# Fitting a minibinder to the loops of a two-component regulator

The site on this two-component regulator protein from *Magnetospirillum gryphiswaldense* posed a mixed chemical problem. Its loops and neighboring helices set acidic side chains and polar backbone beside phenylalanines and leucines. A binder had to cover the greasy surface without stripping water from polar groups and leaving them unpartnered.

Target sequence: MLNRKTIPVLLVEDNDADAGLVEYSLHDSTSVHFPVTRCRSLTEAQSALRRNEVFDIALLDLSLPDSAGAETVKRMRSVAPDMPIIILTGFDDPEFAEQMLNLGAQDYLVKGEADTATISRAIRYAITRMQLASEREKHAREVERLIKEANAANDRFC

Starting minibinder, 86 residues: MKEIKLTEEEYKAVRAVQKFAYMSSSPEEFVDYLKNSEEGKKFYEIAKRAGADDLIEDLIENPNYRNMRPVMKLGNSLARQYKESQ

Every structure and binding effect described here was computed, not measured. Each step tested a binder mutation against the reference, meaning the best design so far, and only a predicted improvement was carried forward. The starting binder faced the target with its first and fifth helices.

## Step 1: Y65F

Binder Y65, in helix 5, lay against target loop residues D66, S67 and A68. The predicted effect of Y65F on binding, judged against the reference, was neutral. Phenylalanine kept those contacts, and binder M72 picked up target S63. The tyrosine hydroxyl seemed dispensable, and the starting design remained the reference.

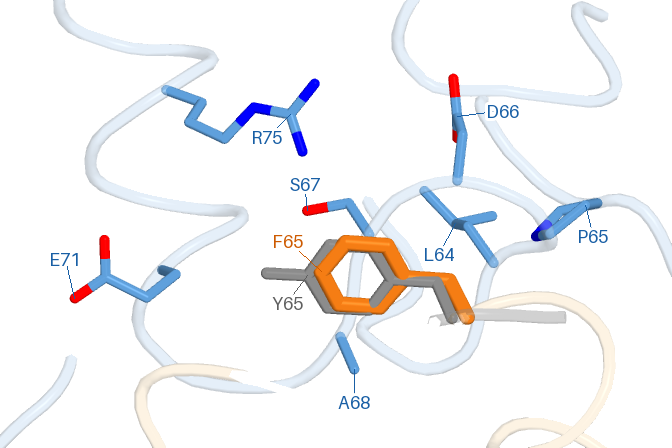
Y65F, with the old side chain in gray, the new one in orange and target residues, including D66, S67 and A68, in blue. Only one of the repeated predictions is pictured each time, with dashes for its possible hydrogen bonds; the text counts only contacts that most of the models share.

## Step 2: Y22N

Binder Y22, in helix 1, nestled among target L62, G69, F91 and F96, while its backbone hydrogen-bonded to that of target A70. Modeling suggested that, upon Y22N, the binder lost a great deal of affinity. Asparagine kept only the backbone bond and the F96 contact. Other interactions shifted too, with binder R15 and K83 releasing target D92. A small amide probably could not fill the ring's space.

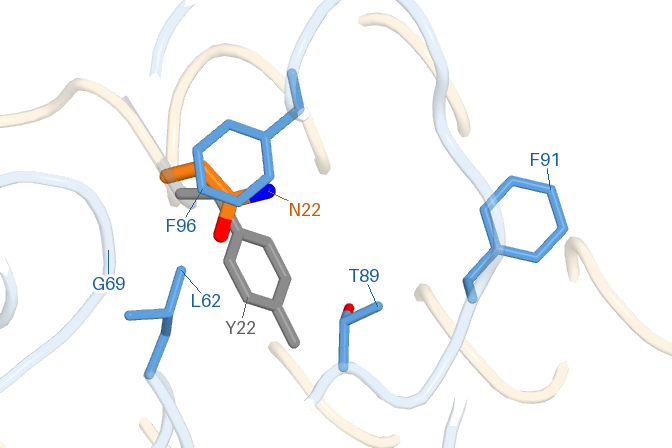
Y22N beside target L62, G69, F91 and F96.

## Step 3: Y22I

Y22I put a branched hydrocarbon in place of the same ring between target F91 and F96. All told, the variant was predicted to bind far more weakly. Isoleucine reached target L62 and F96 but missed G69 and F91, and binder M23 lost touch with target F96 and Q99. Hydrophobicity without the flat shape was apparently not enough.

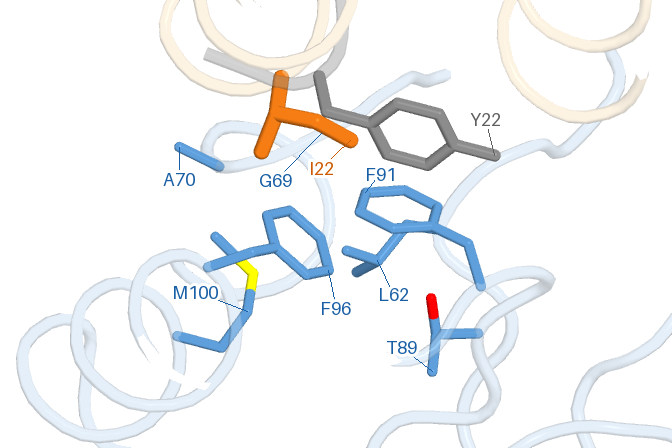
Y22I among target L62, G69, A70, F91 and F96.

## Step 4: Y22T

Y22T offered a short, hydroxyl-bearing side chain where the tyrosine had met the target's leucine and phenylalanines. Upon this mutation, the complex was expected to form much less readily. No reliable bound arrangement emerged, so there were no new contacts to interpret. Threonine may simply have left too much space empty.

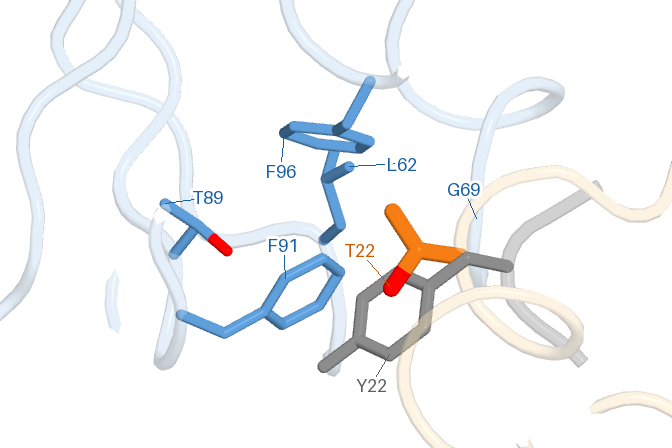
Y22T with target L62, G69, T89, F91 and F96.

## Step 5: Y65Q

Y65Q exchanged the helix 5 ring lying along target D66, S67 and A68 for a flexible amide. In the model, the mutant looked like a large step backward. Glutamine still touched target D66 and S67 but not A68, suggesting that it covered this loop less well than a rigid aromatic face.

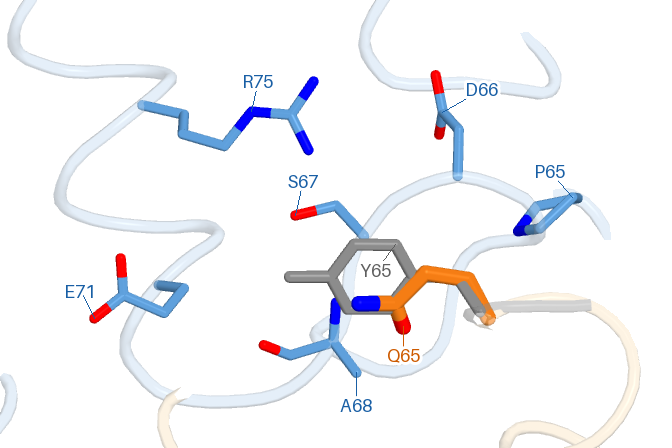
Y65Q next to target P65, D66, S67 and A68.

## Step 6: K73E

Binder K73, in helix 5, sat near another positive charge, target K111. What the charge reversal K73E did to predicted binding was leave it about as it was. Glutamate removed the like-charge pairing but only grazed target S63. Any repulsion between the flexible lysines had perhaps been mild, as is common where water screens charges.

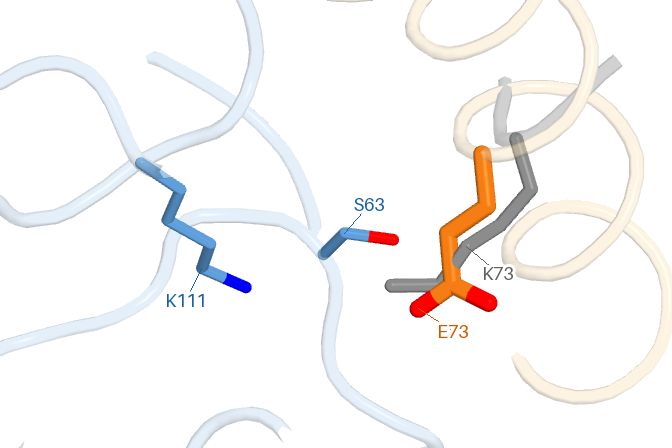
K73E with target S63 and K111.

## Step 7: Y65W

Y65W enlarged the binder ring resting on target D66, S67 and A68. Its computed effect on binding, relative to the reference, was a reduction. Tryptophan held those contacts and added target E71, but binder M68 came away from target A68. The extra bulk may have disturbed neighboring packing by more than the new contact was worth.

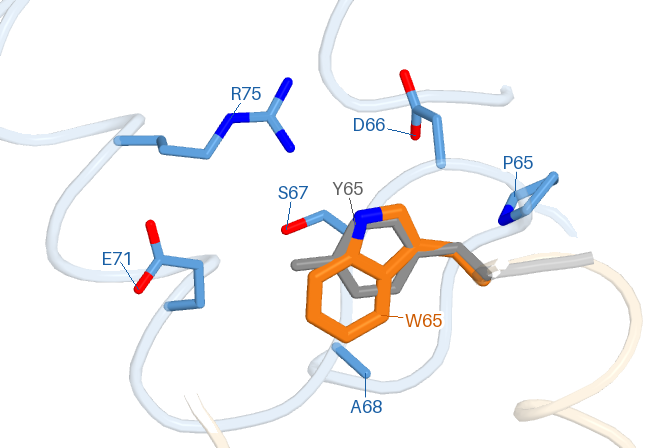
Y65W alongside target D66, S67, A68 and E71.

## Step 8: R15H

Binder R15, in helix 1, formed a salt bridge with target D93 and a hydrogen bond to the backbone of target D92. Modeling suggested that, upon R15H, the binder gained affinity. Histidine gave up those interactions, instead settling against target F91 and D93 and hydrogen-bonding to D93. A compact polar ring plausibly suited this border between aromatic and acidic surface better than a long, mobile cation. The R15H design became the reference.

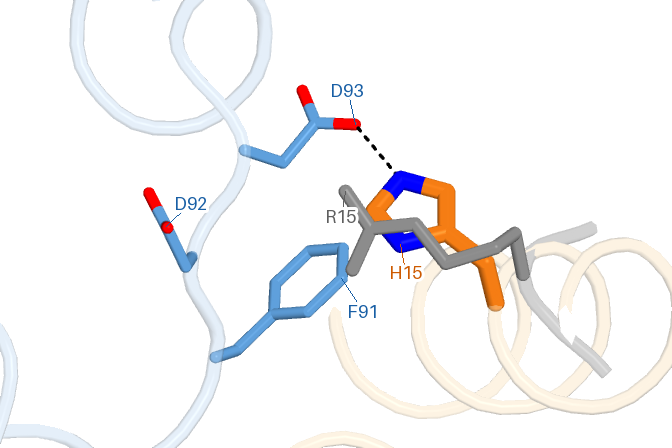
R15H beside target F91, D92 and D93.

## Step 9: Y22H

In the new reference, binder Y22 kept its earlier contacts and also hydrogen-bonded to target T89. All told, the Y22H variant was predicted to bind about equally well. Histidine lost the T89 bond but preserved the packing against target L62, G69, F91 and F96. Binder K19 and K73 gained salt bridges to target D93 and D61, respectively. A flat aromatic ring seemed to be the main requirement, although those bridges may have offset a loss. The reference kept its tyrosine.

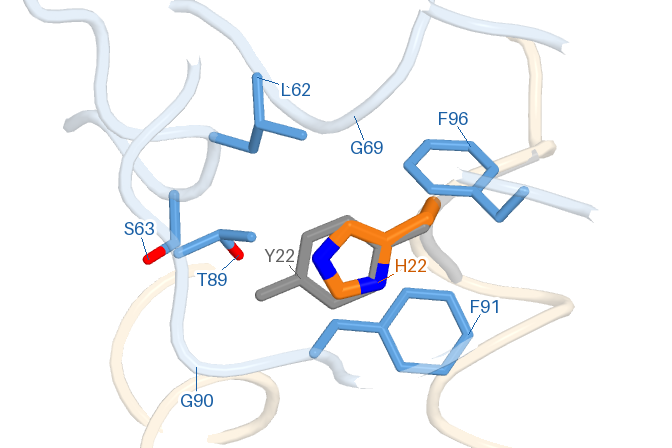
Y22H among target L62, G69, T89, F91 and F96.

## Step 10: M23R

Binder M23, in helix 1, leaned on target helix residues F96 and Q99. Upon M23R, the modeled complex formed about as readily. Arginine retained the F96 contact and dropped Q99. The position appeared permissive enough to accept a charge, though without benefit, so methionine stayed.

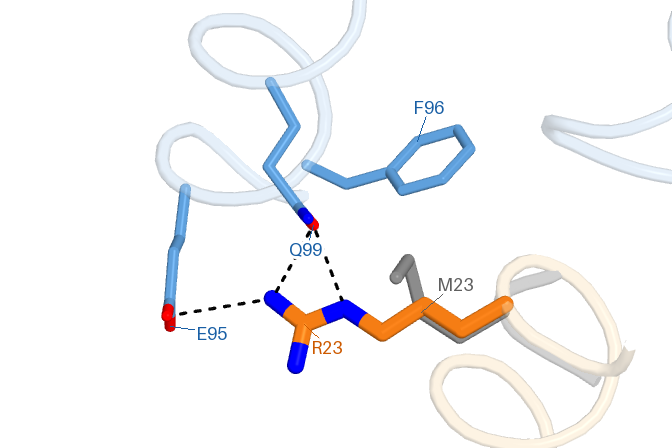
M23R near target E95, F96 and Q99.

## Step 11: M23G

M23G removed altogether the side chain that touched target F96 and Q99. As predicted, the mutant's binding looked like a wash. Glycine made only glancing contact with target F96, which suggested that the methionine's packing had contributed little. A residue can sit in an interface without carrying it.

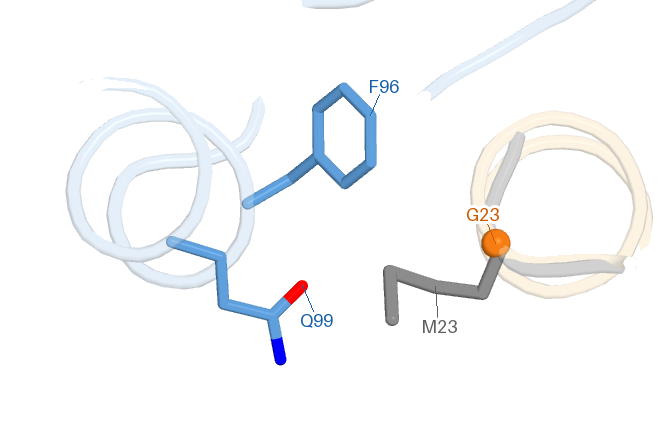
M23G with target F96 and Q99.

## Step 12: Q18V

Binder Q18, in helix 1, rested against target F91. What Q18V did to computed binding was weaken it. Valine still touched F91, and binder K19 gained packing and a salt bridge with target D93, but the backbone hydrogen bond between binder R66 and target P65 disappeared. Valine branches close to the backbone and fits helices less comfortably, so it may have shifted how the binder sat. The local contacts alone did not explain the loss.

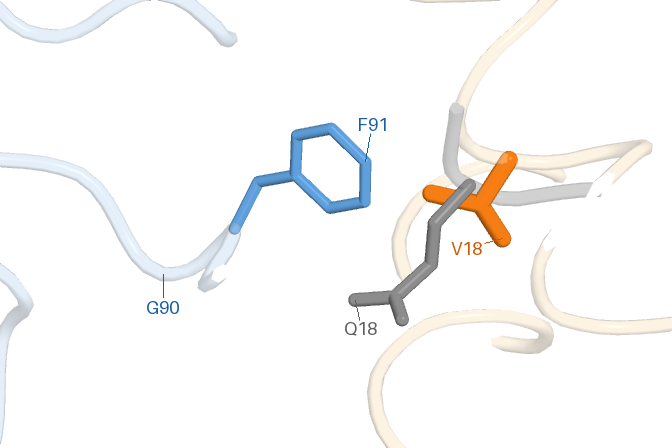
Q18V next to target G90 and F91.

## Step 13: Y22R

Y22R placed a long cation where the binder's ring had contacted target L62, G69, T89, F91 and F96. The predicted effect on binding, judged against the reference, was a large reduction. The binder's placement became too uncertain to read contacts from. Arginine has a planar tip, but its length and charge probably suited this largely nonpolar spot poorly.

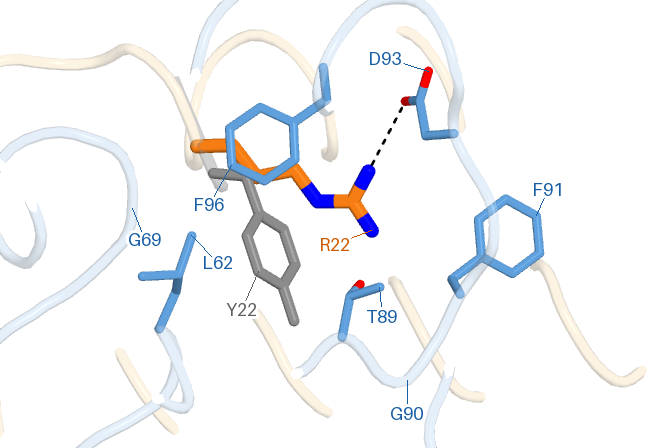
Y22R with target L62, T89, F91, D93 and F96.

## Step 14: Y65A

Y65A trimmed the ring covering target D66, S67 and A68 to a methyl group. Modeling suggested that the binder lost affinity for the target. Alanine failed to reach target A68, and binder Y22 lost contact with target G69. The ring at binder position 65 may therefore have helped seat both helices on the loop.

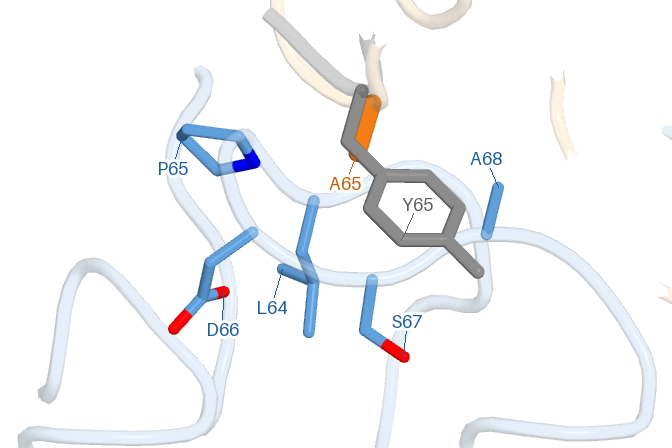
Y65A beside target P65, D66, S67 and A68.

## Step 15: Y65Q

Y65Q was tested again, now alongside binder H15, replacing the tyrosine on target D66, S67 and A68. All told, the variant was expected to bind more weakly. Glutamine again missed A68. Binder Y22 and M68 also separated from target G69 and A68, respectively, and binder R66 lost its backbone bond to target P65. New salt bridges from binder K19 to target D93 and from binder K73 to target E13 apparently could not repay the looser fit.

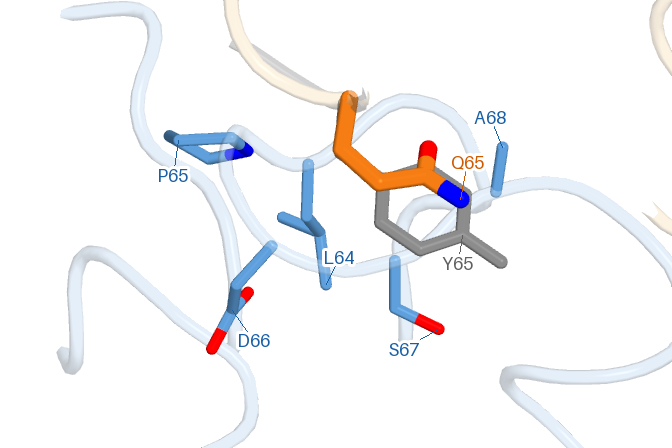
Y65Q along target L64, P65, D66, S67 and A68.

## Step 16: R69Q

Binder R69, in helix 5, lay across target D14, S63, L64 and P65 and formed a salt bridge with D14. Upon R69Q, the complex was predicted to form more readily. Glutamine stayed against target S63, L64 and P65 while hydrogen-bonding to D14 and to the S63 backbone. Its shorter, neutral side chain probably matched the loop's polar groups at a lower cost in shed water and lost motion. R15H+R69Q became the reference.

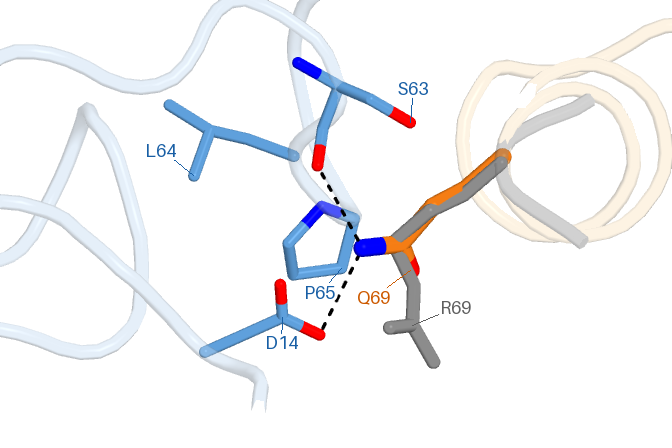
R69Q among target D14, S63, L64 and P65.

## Step 17: D54K

D54K reversed a charge in binder helix 4, at a residue with no persistent target contact. In predicted binding, the mutant looked neither better nor worse. Lysine found no lasting partner either and was presumably too far from the acidic site to matter. The mutation was not kept.

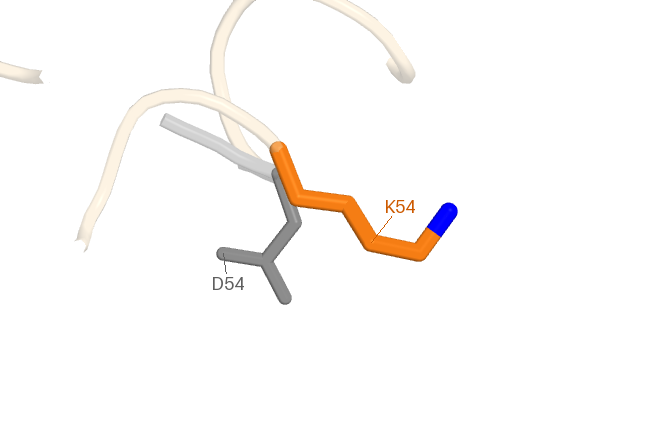
D54K, with no target residue near enough to be drawn.

## The resulting design

The best design overall was R15H+R69Q. It was predicted to bind far better than the starting minibinder, and its interface was modeled with confidence.

Final sequence: MKEIKLTEEEYKAVHAVQKFAYMSSSPEEFVDYLKNSEEGKKFYEIAKRAGADDLIEDLIENPNYRNMQPVMKLGNSLARQYKESQ

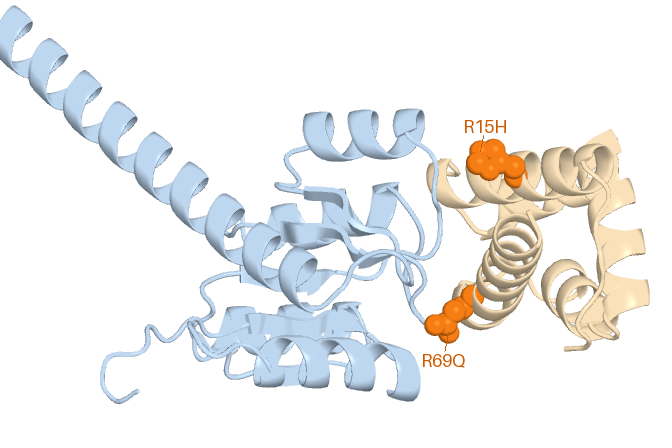
The whole final complex, with the target in pale blue, the binder in pale orange and the side chains that differ from the start as orange spheres.

## What this target wants from a binder

The predictions favored aromatic anchors at binder positions 22 and 65. Position 22 needed a flat ring against target L62, G69, F91 and F96: tyrosine or histidine served, while asparagine, isoleucine, threonine and arginine were heavily penalized. Position 65 preferred tyrosine or phenylalanine along target D66, S67 and A68. Alanine and glutamine seemed to cover too little there, and tryptophan seemed too bulky.

Near the target's aspartates, the models favored compact hydrogen-bonding side chains over salt-bridging arginines, with binder H15 facing target F91 and D93, and binder Q69 facing target D14 and S63. Binder position 18 did better with glutamine than valine, while positions 23, 54 and 73 were indifferent to the mutations tried. Overall, the predictions favored keeping both rings closely fitted and avoiding any trade of that fit for extra bulk or charge.